Designing a nanobody against ribosomal protein mL49

The target is mL49, a protein of the large mitochondrial ribosomal subunit, from a cypriniform fish. Its binding site spans two helical stretches and their neighbouring loops.

Target sequence, possibly a single domain: MNYIVTPPSLPYMIRRSRMHNVPVYSDIKHGNQHSTLLRKVEGDIWALNKDVKEFLLGLLGKEPPTQVNEVTGTIRIKGQFDKELKDWLLKKGF

Starting binder, a nanobody of 113 residues: QVQLQESGGGLVQAGGSLRLSCAASGNSVSENSNGWYRQAPGKEREFVAAILSSGSTHYADSVKGRFTISRDNAKNTVYLQMNSLKPEDTAVYYCASKLLTYWGQGTQVTVSS

Predicted structure:
């Protein structure tokens, strides 16, 4: 078992979209309630959620509320952080 | 490469004001998150304020209502307006860009009582 298909350092993986983009999207409800969606998460999504909250804590001084959907492989974060999260995932190698 | 240059620090009496500037080169302040952090002697560096690429602003509870972060995209500069300064605000203030990847050298702010 010596073949490694993906980077082995993290307990989760995020698949790129068909257009090879990091699957981070912004969402607006009622015209002013911004959310950020991180999709296509595989593996330990709760570990990713923890890492996301730690990253945002360092960047913003607070952990925004998050919602994890294990069935769909998504994390929803209250606020507009799509650019920052996309850049952060790229820095991690995704 | 991104370079950040802070200015505007100094000695001020309690209740006074200072405006810190962080001039950036090598990236656009409007396309990145930018923030201010501070470190007092014997303490860990702590978050002060951030302005995200979206323009949204975020503040530590200890400075909320007294400090204002802003940016001037034409000058590629981020500012921290510090009002109603307290001795507890004494620290070296650092600006940071691009997800805490690039840091300035720091500028000393000293608030006397």
């Amino acid at each position: 078992m010596n073949y490694i298909v993906t980077p082995p350092s993290l307990p989760y993986m995020i698949r790129r979209s068909r257009m090879h983009n990091v699957p981070v999207y912004s969402d607006i409800k009622h015209g002013n309630q911004h959310s950020t969606l991180l999709r296509k998460v595989e593996g330990d999504i709760w570990a990713l959620n923890k890492d996301v909250k730690e990253f945002l804590l360092g960047l913003l001084g607070k952990e925004p509320p998050t919602q994890v959907n294990e069935v769909t492989g998504t994390i929803r974060i209250k606020g507009q952080f799509d650019k920052e999260l996309k850049d952060w995932l790229l820095k991690k190698g995704f | 490469q991104v370079q950040l240059q802070e200015s505007g620090g100094g000695l001020v009496q309690a209740g006074g004001s200072l405006r810190l500037s962080c001039a950036a080169s090598g990236n656009s302040v409007s396309e990145n998150s930018n923030g201010w952090y501070r470190q007092a002697p014997g303490k860990e560096r702590e978050f002060v304020a951030a302005i995200l690429s979206s323009g949204s602003t975020h503040y530590a509870d200890s400075v909320k209502g007294r400090f204002t972060i802003s940016r001037d995209n034409a000058k590629n500069t981020v500012y921290l307006q510090m009002n109603s300064l307290k001795p507890e605000d004494t620290a070296v203030y650092y600006c940071a860009s691009k997800l805490l990847t690039y840091w300035g050298q720091g500028t000393q702010v000293t608030v006397s009582s």

Numbering runs sequentially along each chain, not by an antibody scheme. One side of the target's site offers F55, G58, L59, L60, G61 and K62, and the other Q80, F81, D82, K83, E84, D87, W88 and K91. All structures and binding outcomes here are computed, and none has been measured. Each mutant is built on and compared with the current lead, initially the starting binder.

In CDR2, binder L52 rests against target L59, L60, F81 and E84. Does L52F weaken predicted binding?

Result: Yes, it is predicted to be weaker. The mutant cannot be placed reliably, so contacts offer no explanation.

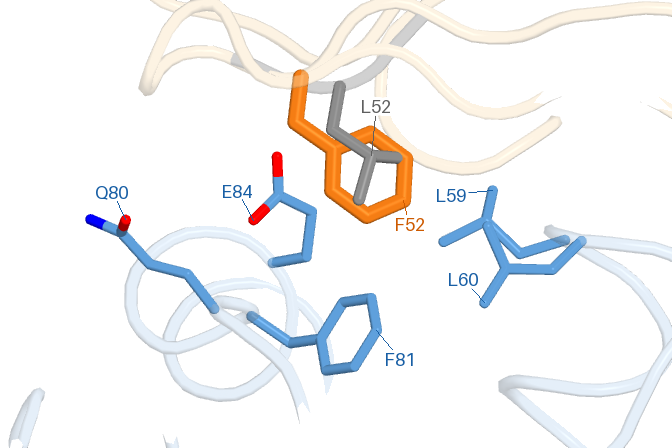
L52F, with the old side chain gray, the new one orange, and target residues including L59, L60 and F81 blue. In every panel, a dashed line is a polar contact in that particular model; the description keeps to bonds found in a majority of the models.

Binder S33 touches target E84, and binder H58 touches target L60. Would S33Y and H58N, together with L52F, disrupt modelled binding?

Result: Yes, predicted binding is badly disrupted. No dependable pose emerges, and the blame cannot be divided among the edits.

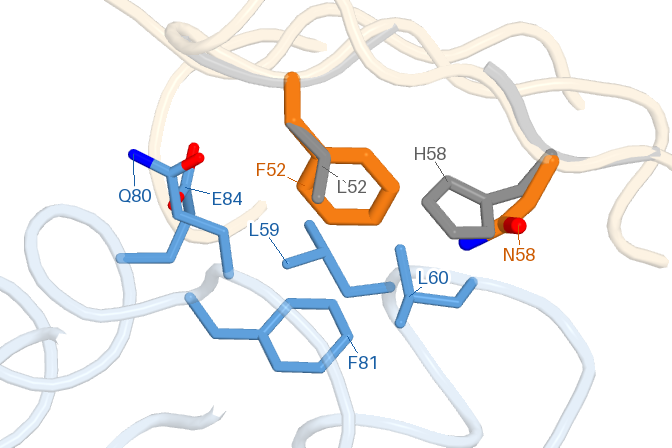
L52F and H58N, overlaid on the earlier pose near target L59, L60 and F81.

Is L52R, replacing the leucine beside target L59, L60 and F81, better, worse or the same as the current lead?

Result: Far worse in prediction, with no reliable pose. A charged side chain plausibly suits this largely hydrophobic patch poorly, even with target E84 nearby.

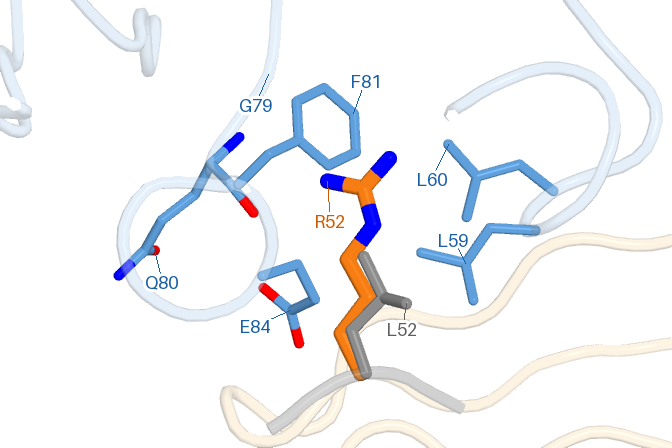
L52R, overlaid on the earlier pose near target L60, F81 and E84.

H58L replaces the histidine lying against target L60. Is this mutant expected to bind worse than the current lead?

Result: Yes, it is predicted to be much worse. Its placement is uncertain, though the position may need a polar group despite its hydrophobic neighbour.

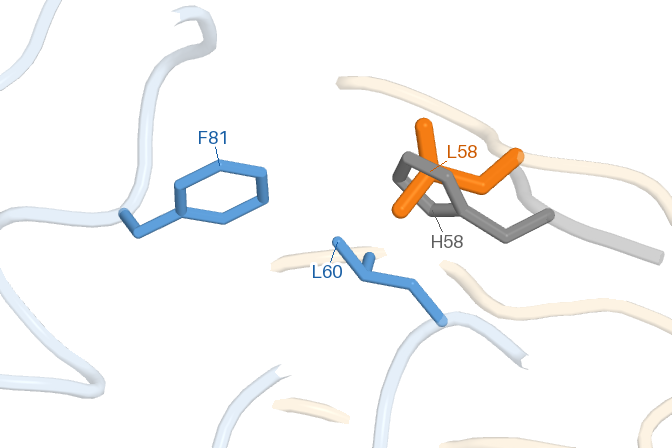
H58L beside target L60 and F81.

Binder Y59 makes no steady contact with the target. What is Y59F likely to do to binding?

Result: Likely nothing, and the edit is not kept. The phenylalanine grazes target L59's near neighbour K62, while binder Y37 and L99 lose their contacts with target L59 at no evident cost.

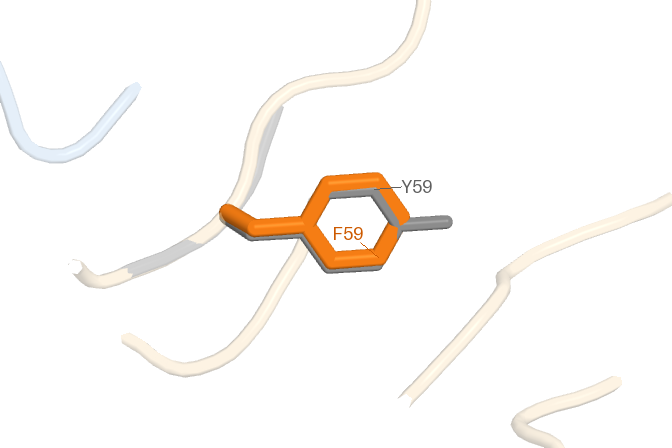
Y59F, with no target residue close enough to draw.

In CDR3, binder L99 lies against target F55, L59, E84, D87 and W88. What impact does L99N have on computed binding strength?

Result: Computed strength rises greatly, and this becomes the current lead. N99 touches target F55 and E84 and hydrogen-bonds to the E84 backbone. That bond may outweigh the lost packing, since a short amide can satisfy a backbone group that leucine can only cover.

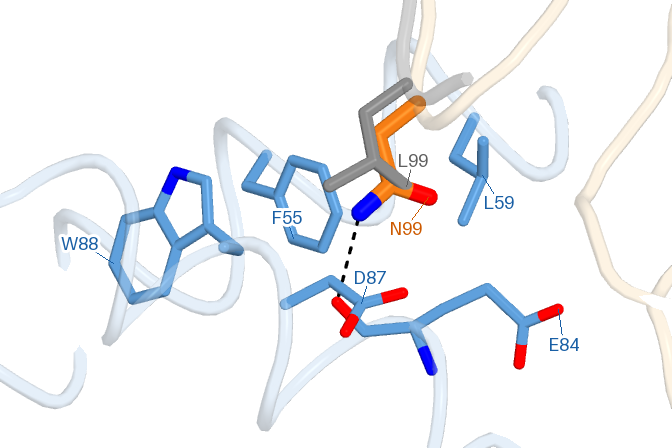
L99N among target F55, E84, D87 and W88.

In CDR1, binder S33 still touches target E84. Does S33Y make the nanobody a weaker binder in the model?

Result: No, a stronger one is predicted, and S33Y joins L99N in the current lead. Y33 contacts target L59 and E84 and hydrogen-bonds to the L59 backbone, so tyrosine's longer reach probably helps. Among other shifts, binder N32 gains a hydrogen bond to target K83, while binder T101 loses one to target K91.

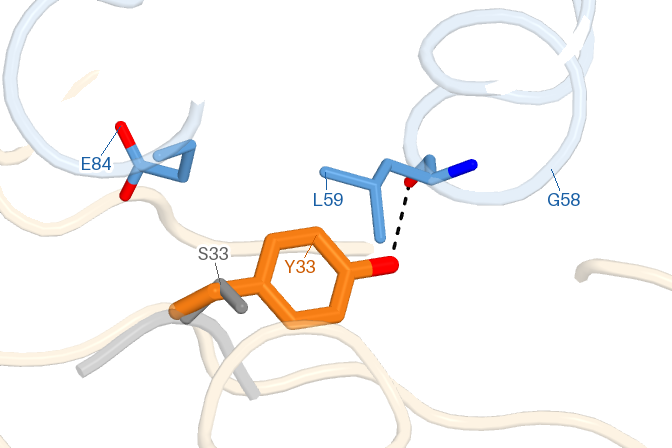
S33Y near target G58, L59 and E84.

Binder L52 now touches target L60, F81 and E84. Would L52F disrupt predicted binding in this setting?

Result: Yes, severely. F52 adds contact with target L59 and binder H58 reaches target F81, but binder N32 loses its bond to target K83. The larger ring may nudge the loops out of position, so more contact need not mean a better fit.

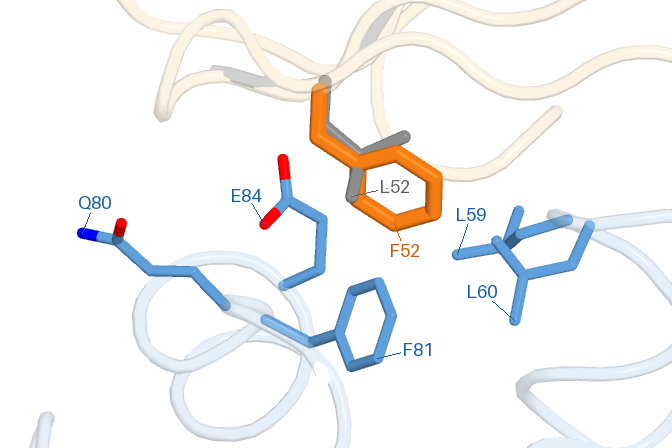
L52F among target L59, L60, F81 and E84.

Now combine L52F with S28T, at a position without steady target contact, and N99L, which removes the amide bonded to the target's E84 backbone. Is this mutant better, worse or the same?

Result: About the same in prediction, so the current lead stays. F52 again adds target L59, L99 touches target F55, E84, D87 and W88, and binder N32 again loses its bond. That loss alone therefore seems not to explain the previous result, and the effect of F52 appears to depend on its companions.

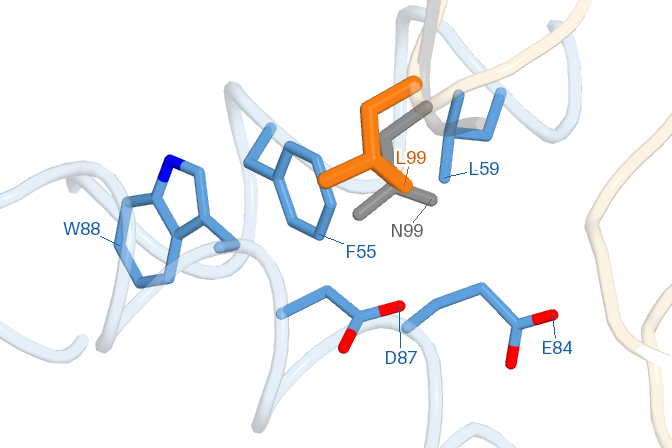
N99L among target F55, E84, D87 and W88.

H58N alone changes the histidine that leans on target L60. Is its modelled binding worse than the current lead's?

Result: No, it is predicted to be roughly equivalent, and is not kept. N58 still touches target L60, and binder K64 no longer sits near the like charge of target K62. A smaller polar residue seems adequate here.

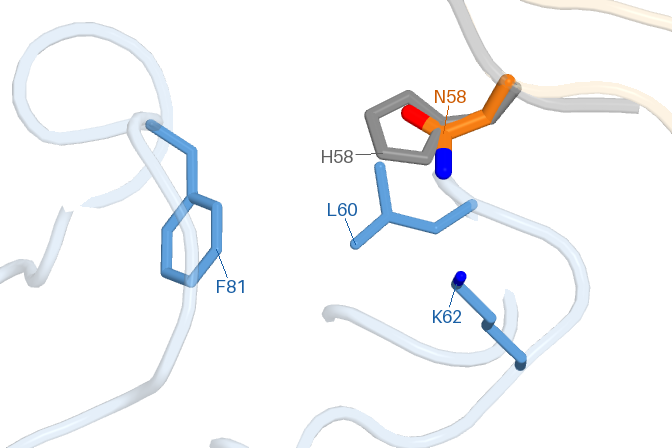
H58N near target L60, K62 and F81.

Binder Y33 touches target L59 and E84 and bonds to the L59 backbone. What is Y33E likely to do to binding?

Result: Likely diminish it sharply. There is no trustworthy pose, but glutamate gives up the ring and may be repelled by target E84.

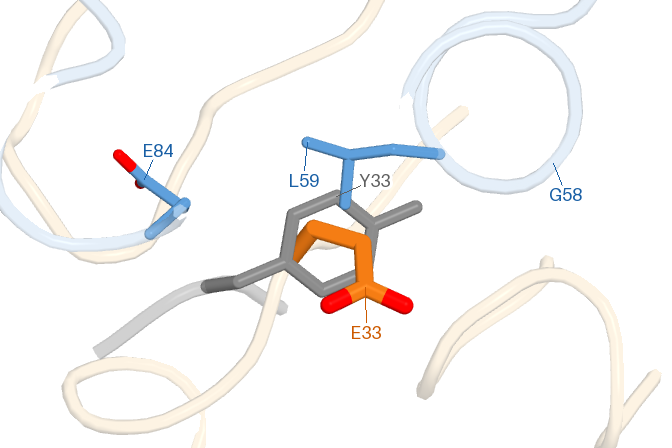
Y33E near target G58, L59 and E84.

Binder S54 sits against target Q80. How does S54L affect predicted binding strength?

Result: Predicted strength decreases. Leucine still touches target Q80, so the contacts do not explain the drop. Perhaps a greasy side chain is unwelcome on this polar edge.

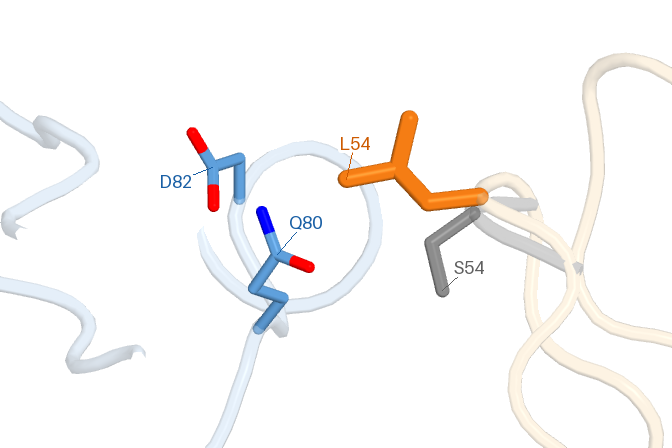
S54L beside target Q80 and D82.

Y33S and N99L replace the residues bonded to the target backbone at L59 and E84, while H58N alters the neighbour of target L60. Do the three together weaken modelled binding?

Result: Yes, it is predicted to be far weaker. S33 touches only target E84, L99 packs around target F55 and W88, and N58 merely brushes target L60 and K62. Losing both backbone bonds is a likely cause, although the edits are not separated here.

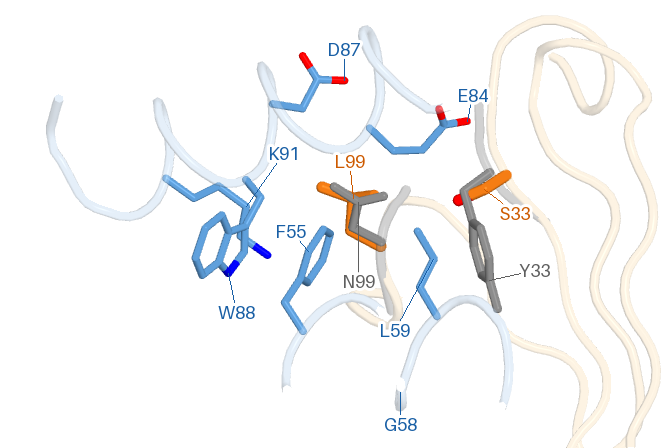
N99L and Y33S near target F55, L59, E84 and W88.

Consider L52Y, beside target L60, F81 and E84, with K98D, at a position lacking steady contact, and N99L, beside target F55, L59 and E84. Would they disrupt computed binding?

Result: Yes, heavily, and no credible pose is found. The added hydroxyl, the reversed charge or the lost amide could each contribute.

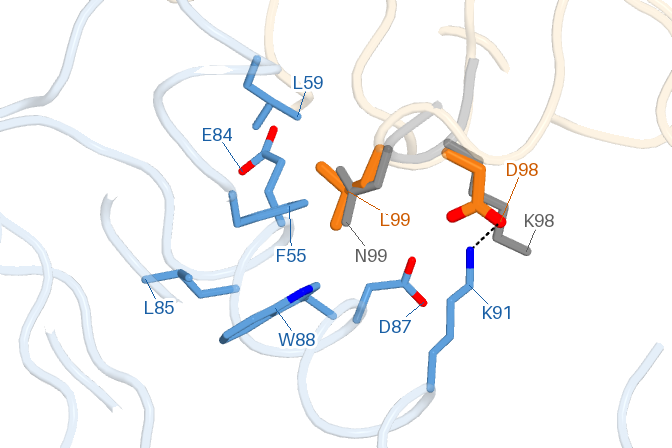
N99L and K98D near target F55, E84, D87 and K91.

Take three CDR2 edits together: L52F beside target L60, F81 and E84, S54R beside target Q80, and H58N beside target L60. Is this mutant better, worse or the same as the current lead?

Result: Better in prediction, and all three are carried forward. F52 adds target L59, R54 keeps target Q80 and forms a salt bridge with D82, and N58 hydrogen-bonds to the target's L60 backbone. Binder T101 also regains its bond to target K91. The salt bridge is an appealing explanation, but S54R is not tested alone, so the credit belongs to the combination.

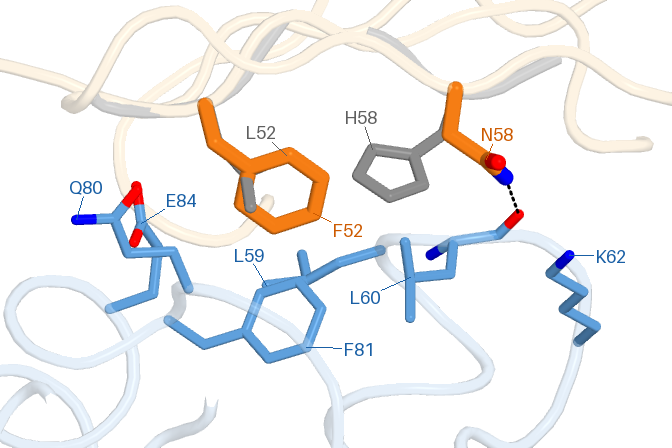
L52F and H58N near target L59, L60, F81 and E84.

Binder Y33 retains its backbone bond to target L59 and its contacts with L59 and E84. Is the Y33L mutant expected to bind worse than the current lead?

Result: Yes, it is predicted to be far worse, and cannot be placed with confidence. Hydrophobicity alone seems insufficient, as leucine lacks tyrosine's reach, ring and hydroxyl.

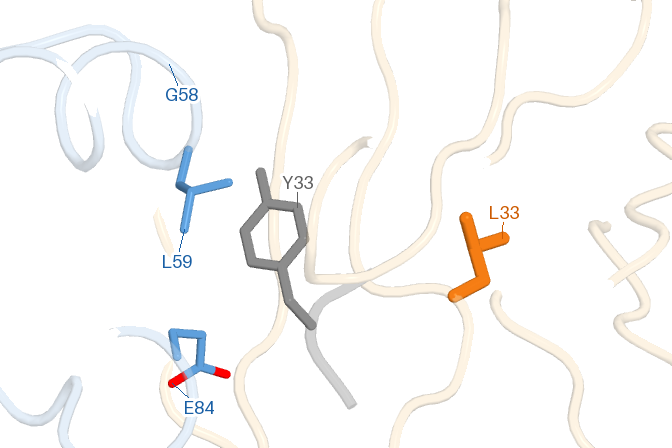
Y33L, overlaid on the earlier pose near target G58, L59 and E84.

The best design overall carries S33Y, L52F, S54R, H58N and L99N. It is predicted to bind far better than the start, with a confidently modelled interface.

Final sequence: QVQLQESGGGLVQAGGSLRLSCAASGNSVSENYNGWYRQAPGKEREFVAAIFSRGSTNYADSVKGRFTISRDNAKNTVYLQMNSLKPEDTAVYYCASKNLTYWGQGTQVTVSS

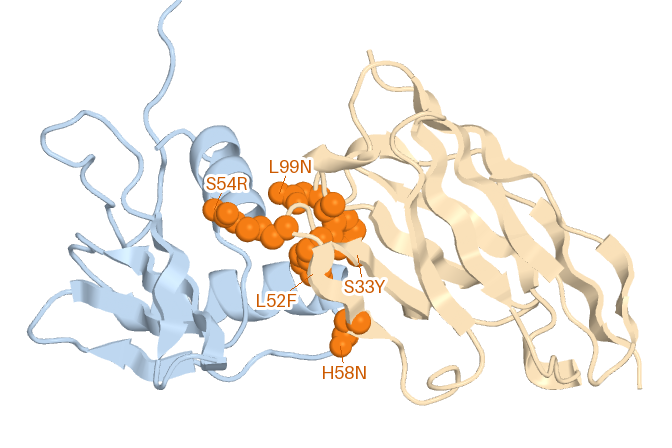
The final complex, with the target pale blue, the binder pale orange and the changed side chains as orange spheres.

What, then, does this target want? The predictions favor packing over its F55, L59, L60 and F81, combined with hydrogen bonds to its backbone. The clearest support is for tyrosine at binder position 33, bonding to target L59, and asparagine at 99, bonding to target E84. In CDR2 they favor phenylalanine at 52, arginine at 54 facing target D82, and asparagine at 58, taken as a set. Around these, binder Y37, F47 and L100 hold the target's G58 to G61 stretch, while binder E31, N32, S53 and T101 supply hydrogen bonds across target K83, E84 and K91.

The predictions disfavor glutamate at binder position 33, arginine at 52, and leucine at 33, 54 or 58. They also disfavor phenylalanine at 52 as a lone edit, so that change is best judged together with its neighbours.